# Substitutions in a nanobody modelled against a bacterial KaiB domain-containing protein

An isoleucine on an accessible β-strand marked the chosen site on the target, a bacterial KaiB domain-containing protein. Around it lay a second isoleucine, several acidic residues and the face of a helix.

Target sequence: MTQQALFKFRLYVAGDALNSVQARTNLTALCLIYLAERHEIEIVDVFLEPKRALSDGIFMTPTLVRLAPMPARSIVGNLSQTQPLLQALGLEVPAL

Starting nanobody: QLQLVESGGGLVQAGGSMRLSCAASGTLFYNYMGWHRQAPGKQRELVARIGVRSTYYDDSVKGRFTISRDNTKNTVYLQMNSLKVEDTAVYYCAASPYFTRRGDSAEYQYWGQGTQVTVSS

Co-folded model of the target and the binder:
Amino acid sequence: MTQQALFKFRLYVAGDALNSVQARTNLTALCLIYLAERHEIEIVDVFLEPKRALSDGIFMTPTLVRLAPMPARSIVGNLSQTQPLLQALGLEVPAL
Amino acid sequence: QLQLVESGGGLVQAGGSMRLSCAASGTLFYNYMGWHRQAPGKQRELVARIGVRSTYYDDSVKGRFTISRDNTKNTVYLQMNSLKVEDTAVYYCAASPYFTRRGDSAEYQYWGQGTQVTVSS
């Protein structure tokens, strides 16, 4: 019995702005390490889809939204701090 | 680094079937893999995409094409049924760690060399 929760993420970015590039890289790396084969990542570029970002209530980029598992959670920034990010997403920090 | 190799293309009569394969080798198998096609004089377009627990099909192929994945072989397949002359194109396998609503080809980081599919009337 190996049922695993699927994490669904949406990352709102501003084109190739530095913090947006960093957020994409950091989220991808985190998911490959901690959520291998258990994640989906959608990128929303606010320059390409500005109405979508506004209707979703996004006023700062980069912003990560965890859409699943519920409840939804949002994290603003370039996602460079791995341990706080894991905690904010509800992922277990290794006990050492 | 990910390497993608397509196979299974060729010549087929309209109404026929064909199965394309995309074998992935390298360090990691990316979560989003898809098939794109480019007909002569046209831009490359997304045909089908498979994620971890989701699939997408372009309206022009929905109901006729099926994308599937065998993670034990790191291989993605495109089963193409009821083929039409307008399906004639070079078919490319592509991979990405993420997706966008548009599915634009520019957002895929890794590409195969392509395999020709020709549908004759």

In the starting model, the binder's CDR3 loop paired with the strand carrying that isoleucine, target Ile43, and its neighbour Ile41. CDR1 lay near target His39 and Glu40, and CDR2 reached target Gln4 and Leu6. Residues are numbered sequentially along each chain, not by an antibody scheme.

However plausible, the structures and binding effects described here were predicted, not measured. Each trial was compared with the best design up to that point, called the parent sequence.

## Trial 1: P97G/E107Y

In CDR3, Pro97 rested on target Thr28, while Glu107 had no stable partner. With P97G/E107Y, the modelled interface improved greatly, and both substitutions were carried forward.

Gly97 only grazed the target, but Tyr107 packed against target Val13, Arg24, Ile43 and Asp45 and hydrogen bonded to Asp45. Binder Asp104 also gained contact with target Leu48. Tyrosine probably suited this mixed patch by covering nonpolar surface and offering the aspartate a hydroxyl in place of a like charge, although this trial did not separate the two substitutions.

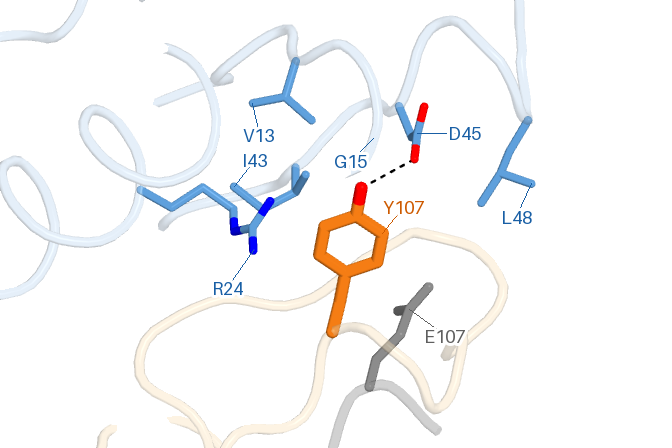
E107Y beside target Val13, Arg24, Ile43 and Asp45, with the old side chain gray, the new one orange and target residues blue. Here and below, any dashes link polar atoms that lie close in one sampled model; a bond that most other predictions lack is treated as absent in the text.

## Trial 2: G51S/F99W

Gly51 in CDR2 had no lasting target contact. Phe99 in CDR3 formed backbone hydrogen bonds with target Ile41 and Ile43 and lay against Ile41 and Glu42. G51S/F99W scored below the parent sequence and was dropped.

Ser51 gained no partner. Trp99 kept the backbone pairing but lost the packing on Ile41, while binder Tyr32 and Asp104 lost theirs on target Glu40 and Leu48. The larger ring may have shifted the loop, or serine may have constrained CDR2.

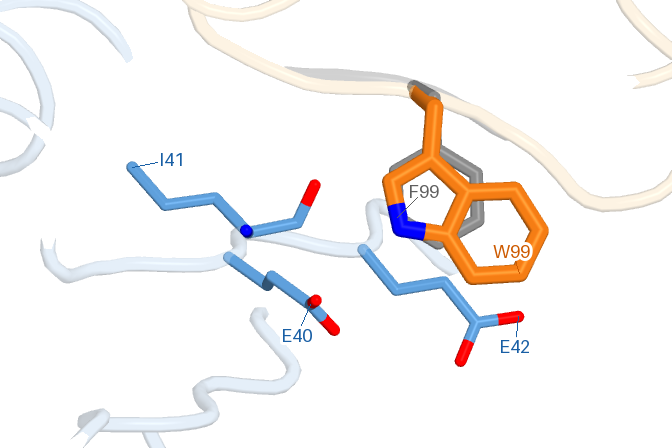
F99W beside target Glu40, Ile41 and Glu42.

## Trial 3: Y30M/G97W

Tyr30 in CDR1 brushed target Leu32, and binder Gly97 lightly touched target Thr28, His39 and Ile41. Y30M/G97W came out ahead in the prediction and became the parent sequence.

Met30 made no steady contact, whereas Trp97 lay across Thr28 and Leu32 on the target helix. The broad indole plausibly covered surface that glycine had left open, though a contribution from Met30 could not be excluded.

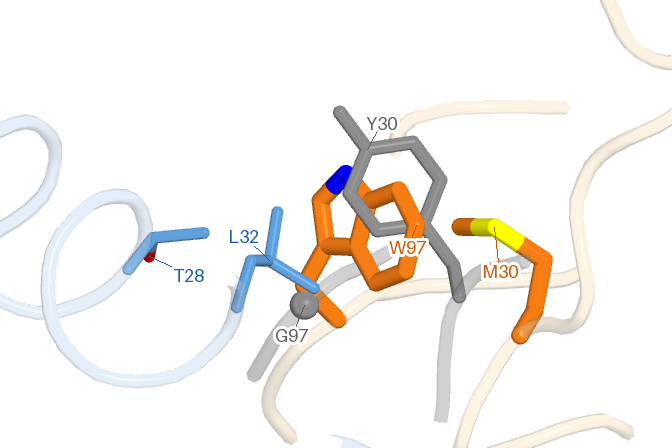
G97W and Y30M with target Thr28 and Leu32.

## Trial 4: Y32L/Y107A

Tyr32 in CDR1 leaned on target Glu40, and binder Tyr107 engaged target Arg24, Ile43 and Asp45. Y32L/Y107A was predicted to be very harmful and was discarded.

The variant could not be placed reliably on the target, so its contacts were unknown. Alanine lacks both the ring and the hydroxyl used at position 107, a likely cost whatever leucine did.

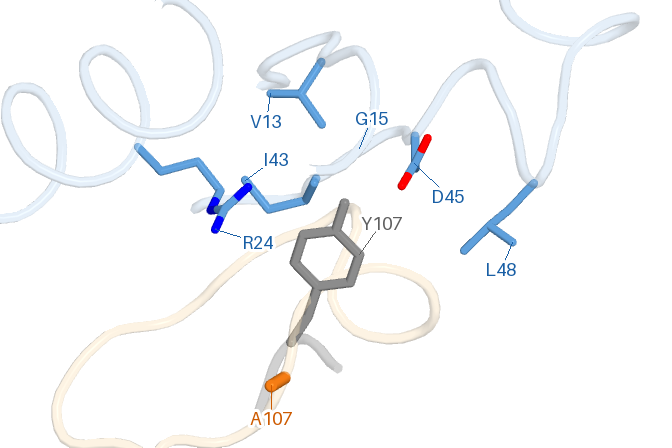
Y107A, overlaid on the parent's pose, with target Arg24, Ile43 and Asp45.

## Trial 5: R53P/Y98W

Arg53 in CDR2 hydrogen bonded to the backbone of target Gln4 and touched Leu6. Tyr98 in CDR3 sat against target Arg24, Ile41 and Ile43. The calculation strongly disfavored R53P/Y98W, and the parent sequence stood.

No dependable binding geometry emerged. Proline could have distorted CDR2 while removing a hydrogen bond donor, or tryptophan could have been too bulky between the target's helix and strand.

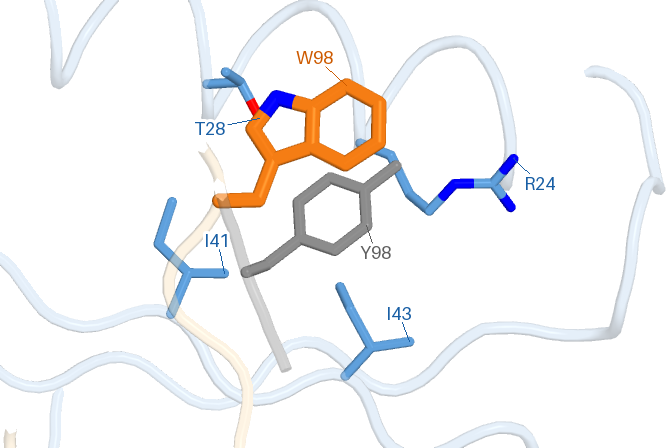
Y98W, overlaid on the parent's pose, with target Arg24, Ile41 and Ile43.

## Trial 6: Y32F/T100V

Y32F/T100V removed the hydroxyls from binder Tyr32 and Thr100, which contacted target Glu40 and Ile43, respectively. The pair came out behind in the prediction and was not kept.

Phe32 and Val100 retained those partners, and binder Phe29 and Val52 even gained contacts, so packing did not explain the result. One of the hydroxyls may have mattered, since Tyr32 had hydrogen bonded to the backbone of target Ile41 in the starting model.

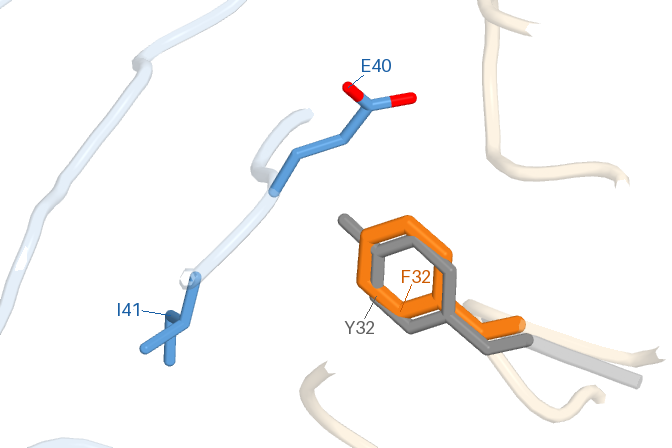
Y32F beside target Glu40 and Ile41.

## Trial 7: N31V/R101Y

Asn31 in CDR1 hydrogen bonded to target His39. Arg101 in CDR3 formed a salt bridge with target Glu49, close to the like charge of target Arg52. N31V/R101Y scored far below the parent sequence and was set aside.

The modelled complex was too uncertain to read. Neither new side chain could reproduce its predecessor's polar interaction, and losing the salt bridge may have outweighed any relief from repulsion.

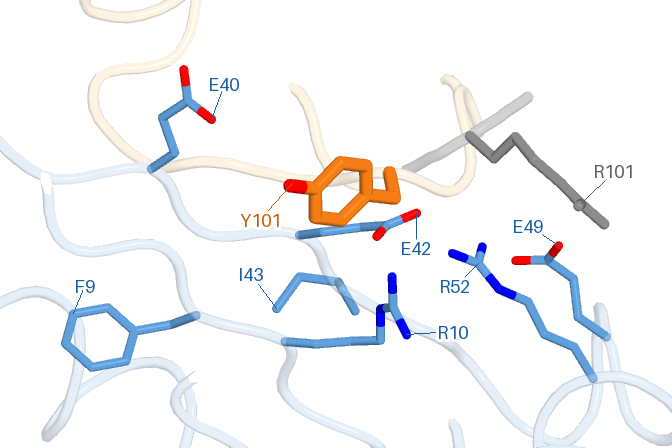
R101Y, overlaid on the parent's pose, with target Glu42, Glu49 and Arg52.

## Trial 8: Y107E

Y107E restored the starting glutamate where binder Tyr107 covered target Arg24 and Ile43 and hydrogen bonded to Asp45. The modelled interface deteriorated sharply, and tyrosine was retained.

The nanobody no longer had a well-defined placement. This lone substitution showed that the predicted complex depended on the residue at position 107. Glutamate presumably gave up the ring's packing while bringing negative charge toward Asp45.

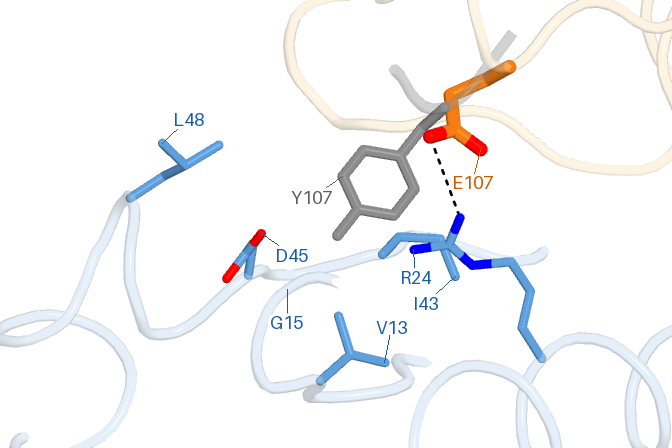
Y107E with target Val13, Arg24, Ile43 and Asp45.

## Trial 9: Y32K/Y107T

Y32K/Y107T put lysine in place of the binder ring on target Glu40, and threonine in place of the ring on target Arg24, Ile43 and Asp45. The variant fell far behind in the prediction and was rejected.

Without a trustworthy model, a salt bridge from Lys32 to Glu40 could not be assessed. Threonine kept a hydroxyl but was probably too short to reach as tyrosine had.

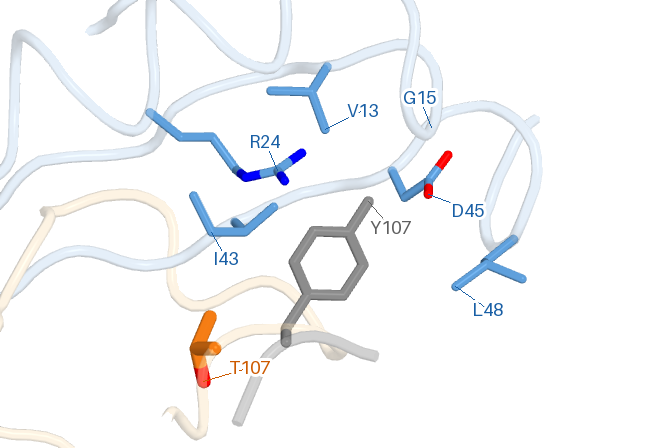
Y107T, overlaid on the parent's pose, with target Arg24, Ile43 and Asp45.

## Trial 10: V52Y/Y98L

Val52 in CDR2 skimmed target Glu37 and His39, while binder Tyr98 spanned target Arg24, Ile41 and Ile43. V52Y/Y98L was heavily disfavored by the calculation and went no further.

Its position on the target was unresolved. Tyrosine may have crowded CDR2, or leucine may have matched the surface less well than a flat ring.

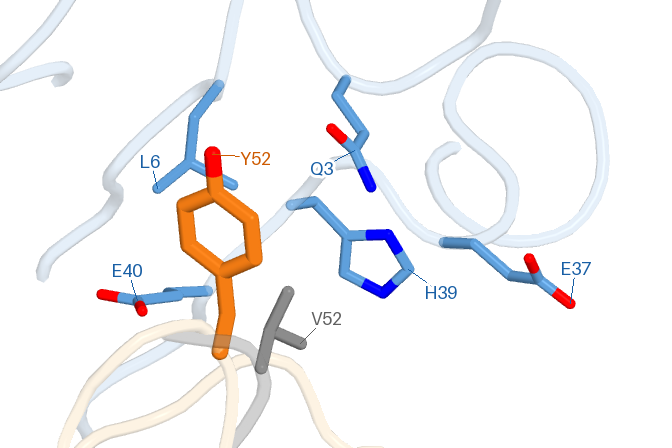
V52Y, overlaid on the parent's pose, with target Leu6, Glu37 and His39.

## Trial 11: F99N/Y107N

Binder Phe99 ran along target Ile41 to Ile43, and binder Tyr107 lay over target Arg24, Ile43 and Asp45. Replacing both with asparagine was predicted to be severely harmful, leaving the parent sequence unchanged.

No convincing complex formed in the model. Asparagine can still make backbone hydrogen bonds, so the loss of aromatic surface at one or both positions seemed the likelier cause.

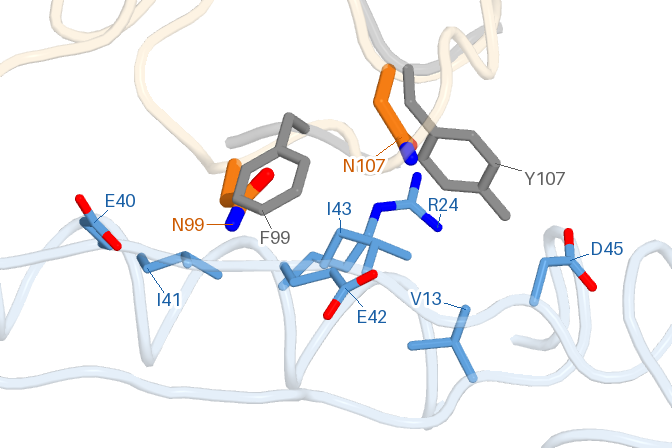
F99N/Y107N, overlaid on the parent's pose, with target Ile41, Glu42, Ile43 and Asp45.

## Trial 12: Y98Q/R101E

Y98Q/R101E placed an amide where binder Tyr98 met target Arg24 and the isoleucines, and reversed the charge paired with target Glu49. It scored far below the parent sequence and was discarded.

New contacts could not be assigned with confidence. Although glutamate might have attracted target Arg52, it would also have faced Glu49, and glutamine was probably a poor cover for the isoleucines.

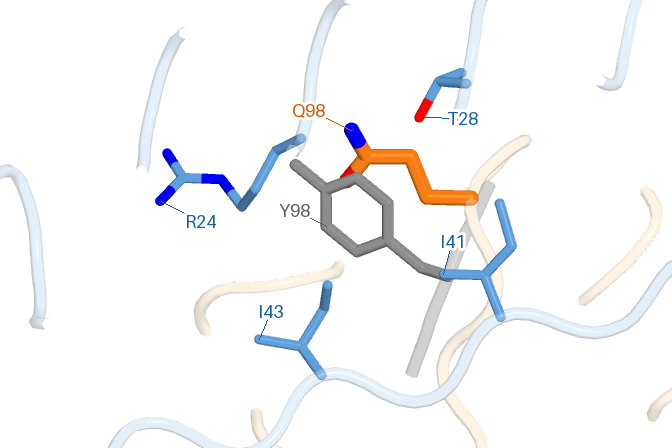
Y98Q, overlaid on the parent's pose, with target Arg24, Ile41 and Ile43.

## Trial 13: Y98M/Y107D

Binder Tyr98 and Tyr107 both pressed against target Arg24 and Ile43. Under Y98M/Y107D the modelled interface deteriorated greatly, and neither substitution was kept.

The binding arrangement was again uncertain. Aspartate at 107, like glutamate before it, probably sacrificed packing and repelled target Asp45, which left the effect of methionine unknown.

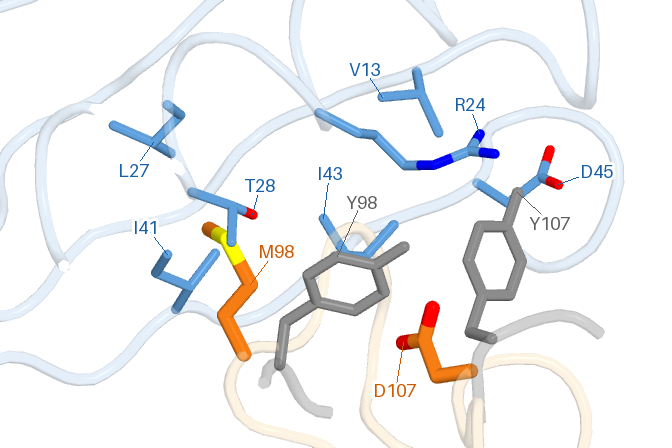
Y98M/Y107D, overlaid on the parent's pose, with target Arg24, Ile41, Ile43 and Asp45.

## Trial 14: R101F/Y107V

R101F/Y107V introduced hydrophobic side chains where binder Arg101 paired with target Glu49 and binder Tyr107 bonded to target Asp45. This variant came out far behind in the prediction and was dropped.

It had no reliable orientation on the target. Hydrophobicity alone apparently could not replace side chains that complemented these acidic residues.

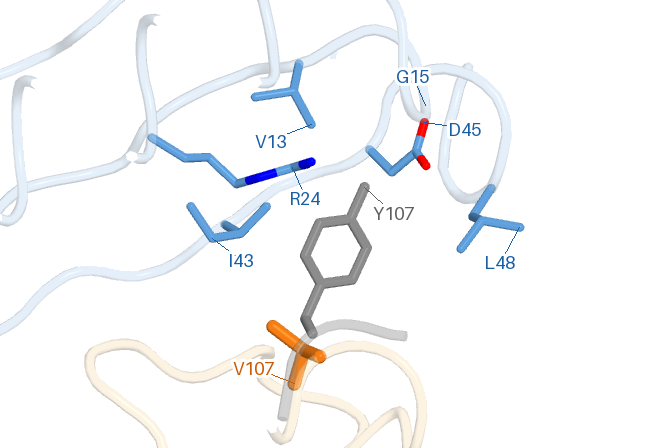
Y107V with target Val13, Arg24, Ile43 and Asp45.

## Trial 15: N31P

N31P replaced the CDR1 asparagine that hydrogen bonded to target His39. The substitution was predicted to be helpful and entered the parent sequence.

Pro31 made only glancing contact with His39, but binder Phe29 now settled against target Glu37. Proline restricts the backbone and may have held CDR1 in a shape worth more than the lost hydrogen bond.

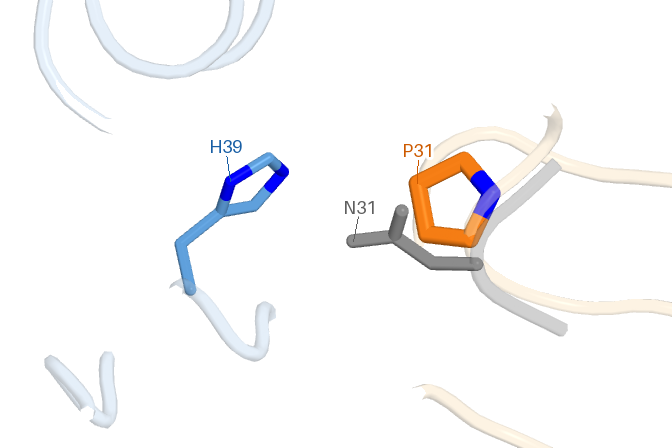
N31P beside target His39.

## Trial 16: F29Y/R53N

Binder Phe29 rested on target Glu37. Binder Arg53 now hydrogen bonded to target Gln3 and the Gln4 backbone, and lay against Gln3 and Leu6. F29Y/R53N was predicted to be harmless, scoring about level with the parent sequence, which was retained.

Tyr29 still met Glu37, while Asn53 kept only the Leu6 contact. The arginine's bonds to the target's N-terminal loop therefore seemed dispensable, unless Tyr29 compensated for them.

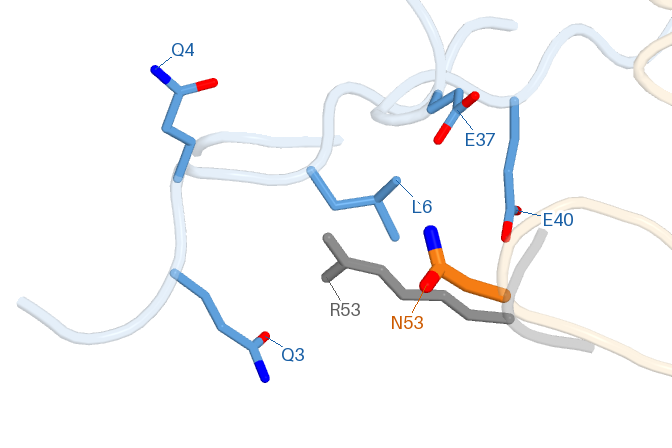
R53N with target Gln3, Gln4 and Leu6.

## Trial 17: Y98V

In this parent sequence, binder Tyr98 hydrogen bonded to target Arg24 as well as packing against it, Ile41 and Ile43. Y98V was disfavored by the calculation and was not adopted.

Val98 still touched both isoleucines but no longer reached Arg24. Tyrosine's advantage probably lay in having the length and polar tip to link the target's strand and helix.

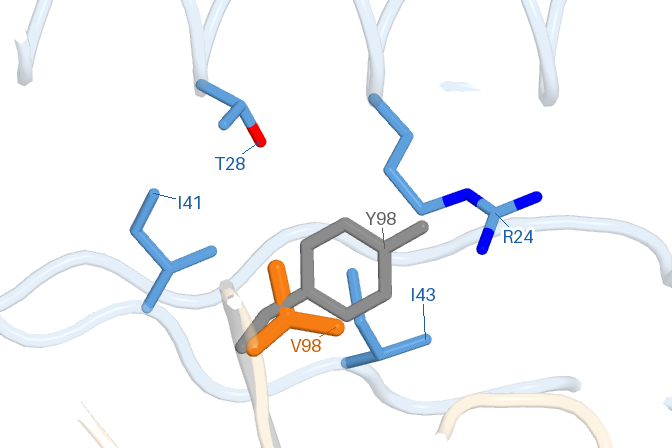
Y98V with target Arg24, Thr28, Ile41 and Ile43.

## Trial 18: F99Y/R101Q

Binder Phe99 paired with the target strand, while binder Arg101 bridged to target Glu49 and lay against Arg52. With F99Y/R101Q the modelled interface deteriorated, so the parent sequence stood.

Tyr99 preserved the backbone bonds and packing of phenylalanine, whereas Gln101 scarcely reached target Glu42, Glu49 and Arg52. The lost salt bridge and packing at 101 were the likelier cause, though neither substitution was tested alone.

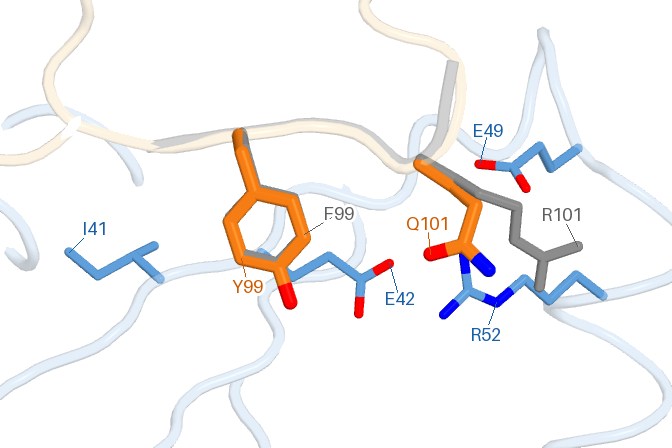
F99Y/R101Q with target Ile41, Glu42, Glu49 and Arg52.

## Trial 19: P31N/R53S

Binder Pro31 grazed target His39, and binder Arg53 engaged target Gln3, Gln4 and Leu6. P31N/R53S scored below the parent sequence and was not kept.

Asn31 hydrogen bonded to both the side chain and backbone of His39, and Ser53 bonded to target Glu40 instead of the N-terminal loop. These bonds brought no net predicted gain, consistent with the earlier preference for proline, although serine may have shared the cost.

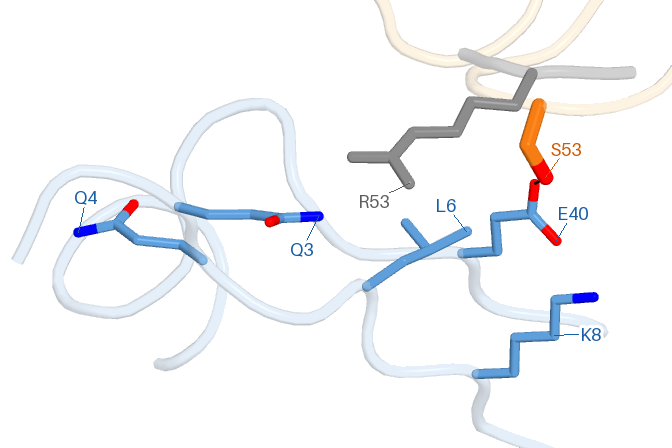
R53S with target Gln3, Gln4, Leu6 and Glu40.

## The final design

The best design overall came from trial 15. It carried Y30M/N31P/P97W/E107Y, scored far above the starting nanobody and had a confidently predicted interface.

Final sequence: QLQLVESGGGLVQAGGSMRLSCAASGTLFMPYMGWHRQAPGKQRELVARIGVRSTYYDDSVKGRFTISRDNTKNTVYLQMNSLKVEDTAVYYCAASWYFTRRGDSAYYQYWGQGTQVTVSS

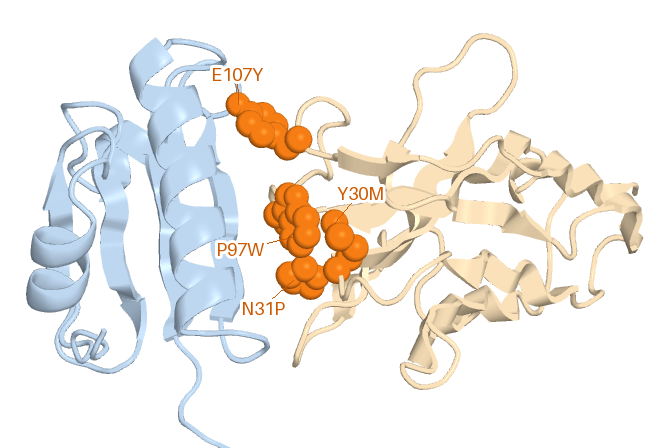
The final complex, with the target pale blue, the binder pale orange and side chains differing from the start as orange spheres.

## What this target wanted from a binder

The predictions favored a CDR3 that paired its backbone with target Ile41 and Ile43 through Phe99 and surrounded that strand with aromatic side chains. Single substitutions supported tyrosine at binder positions 107 and 98, where the rings covered target Ile43 and the hydroxyls could reach Asp45 and Arg24, respectively. Paired substitutions suggested, less firmly, tryptophan at 97 against target Thr28 and Leu32, and arginine at 101 opposite target Glu49.

Outside CDR3, the calculation preferred proline at binder position 31 to a hydrogen-bonding asparagine, and tolerated F29Y/R53N. It disfavored an acid at 107 and a short side chain at 98, along with every combination that shrank Tyr107 or replaced Tyr32, Tyr98, Phe99 or Arg101. Extra contacts at the rim did not by themselves improve predicted binding.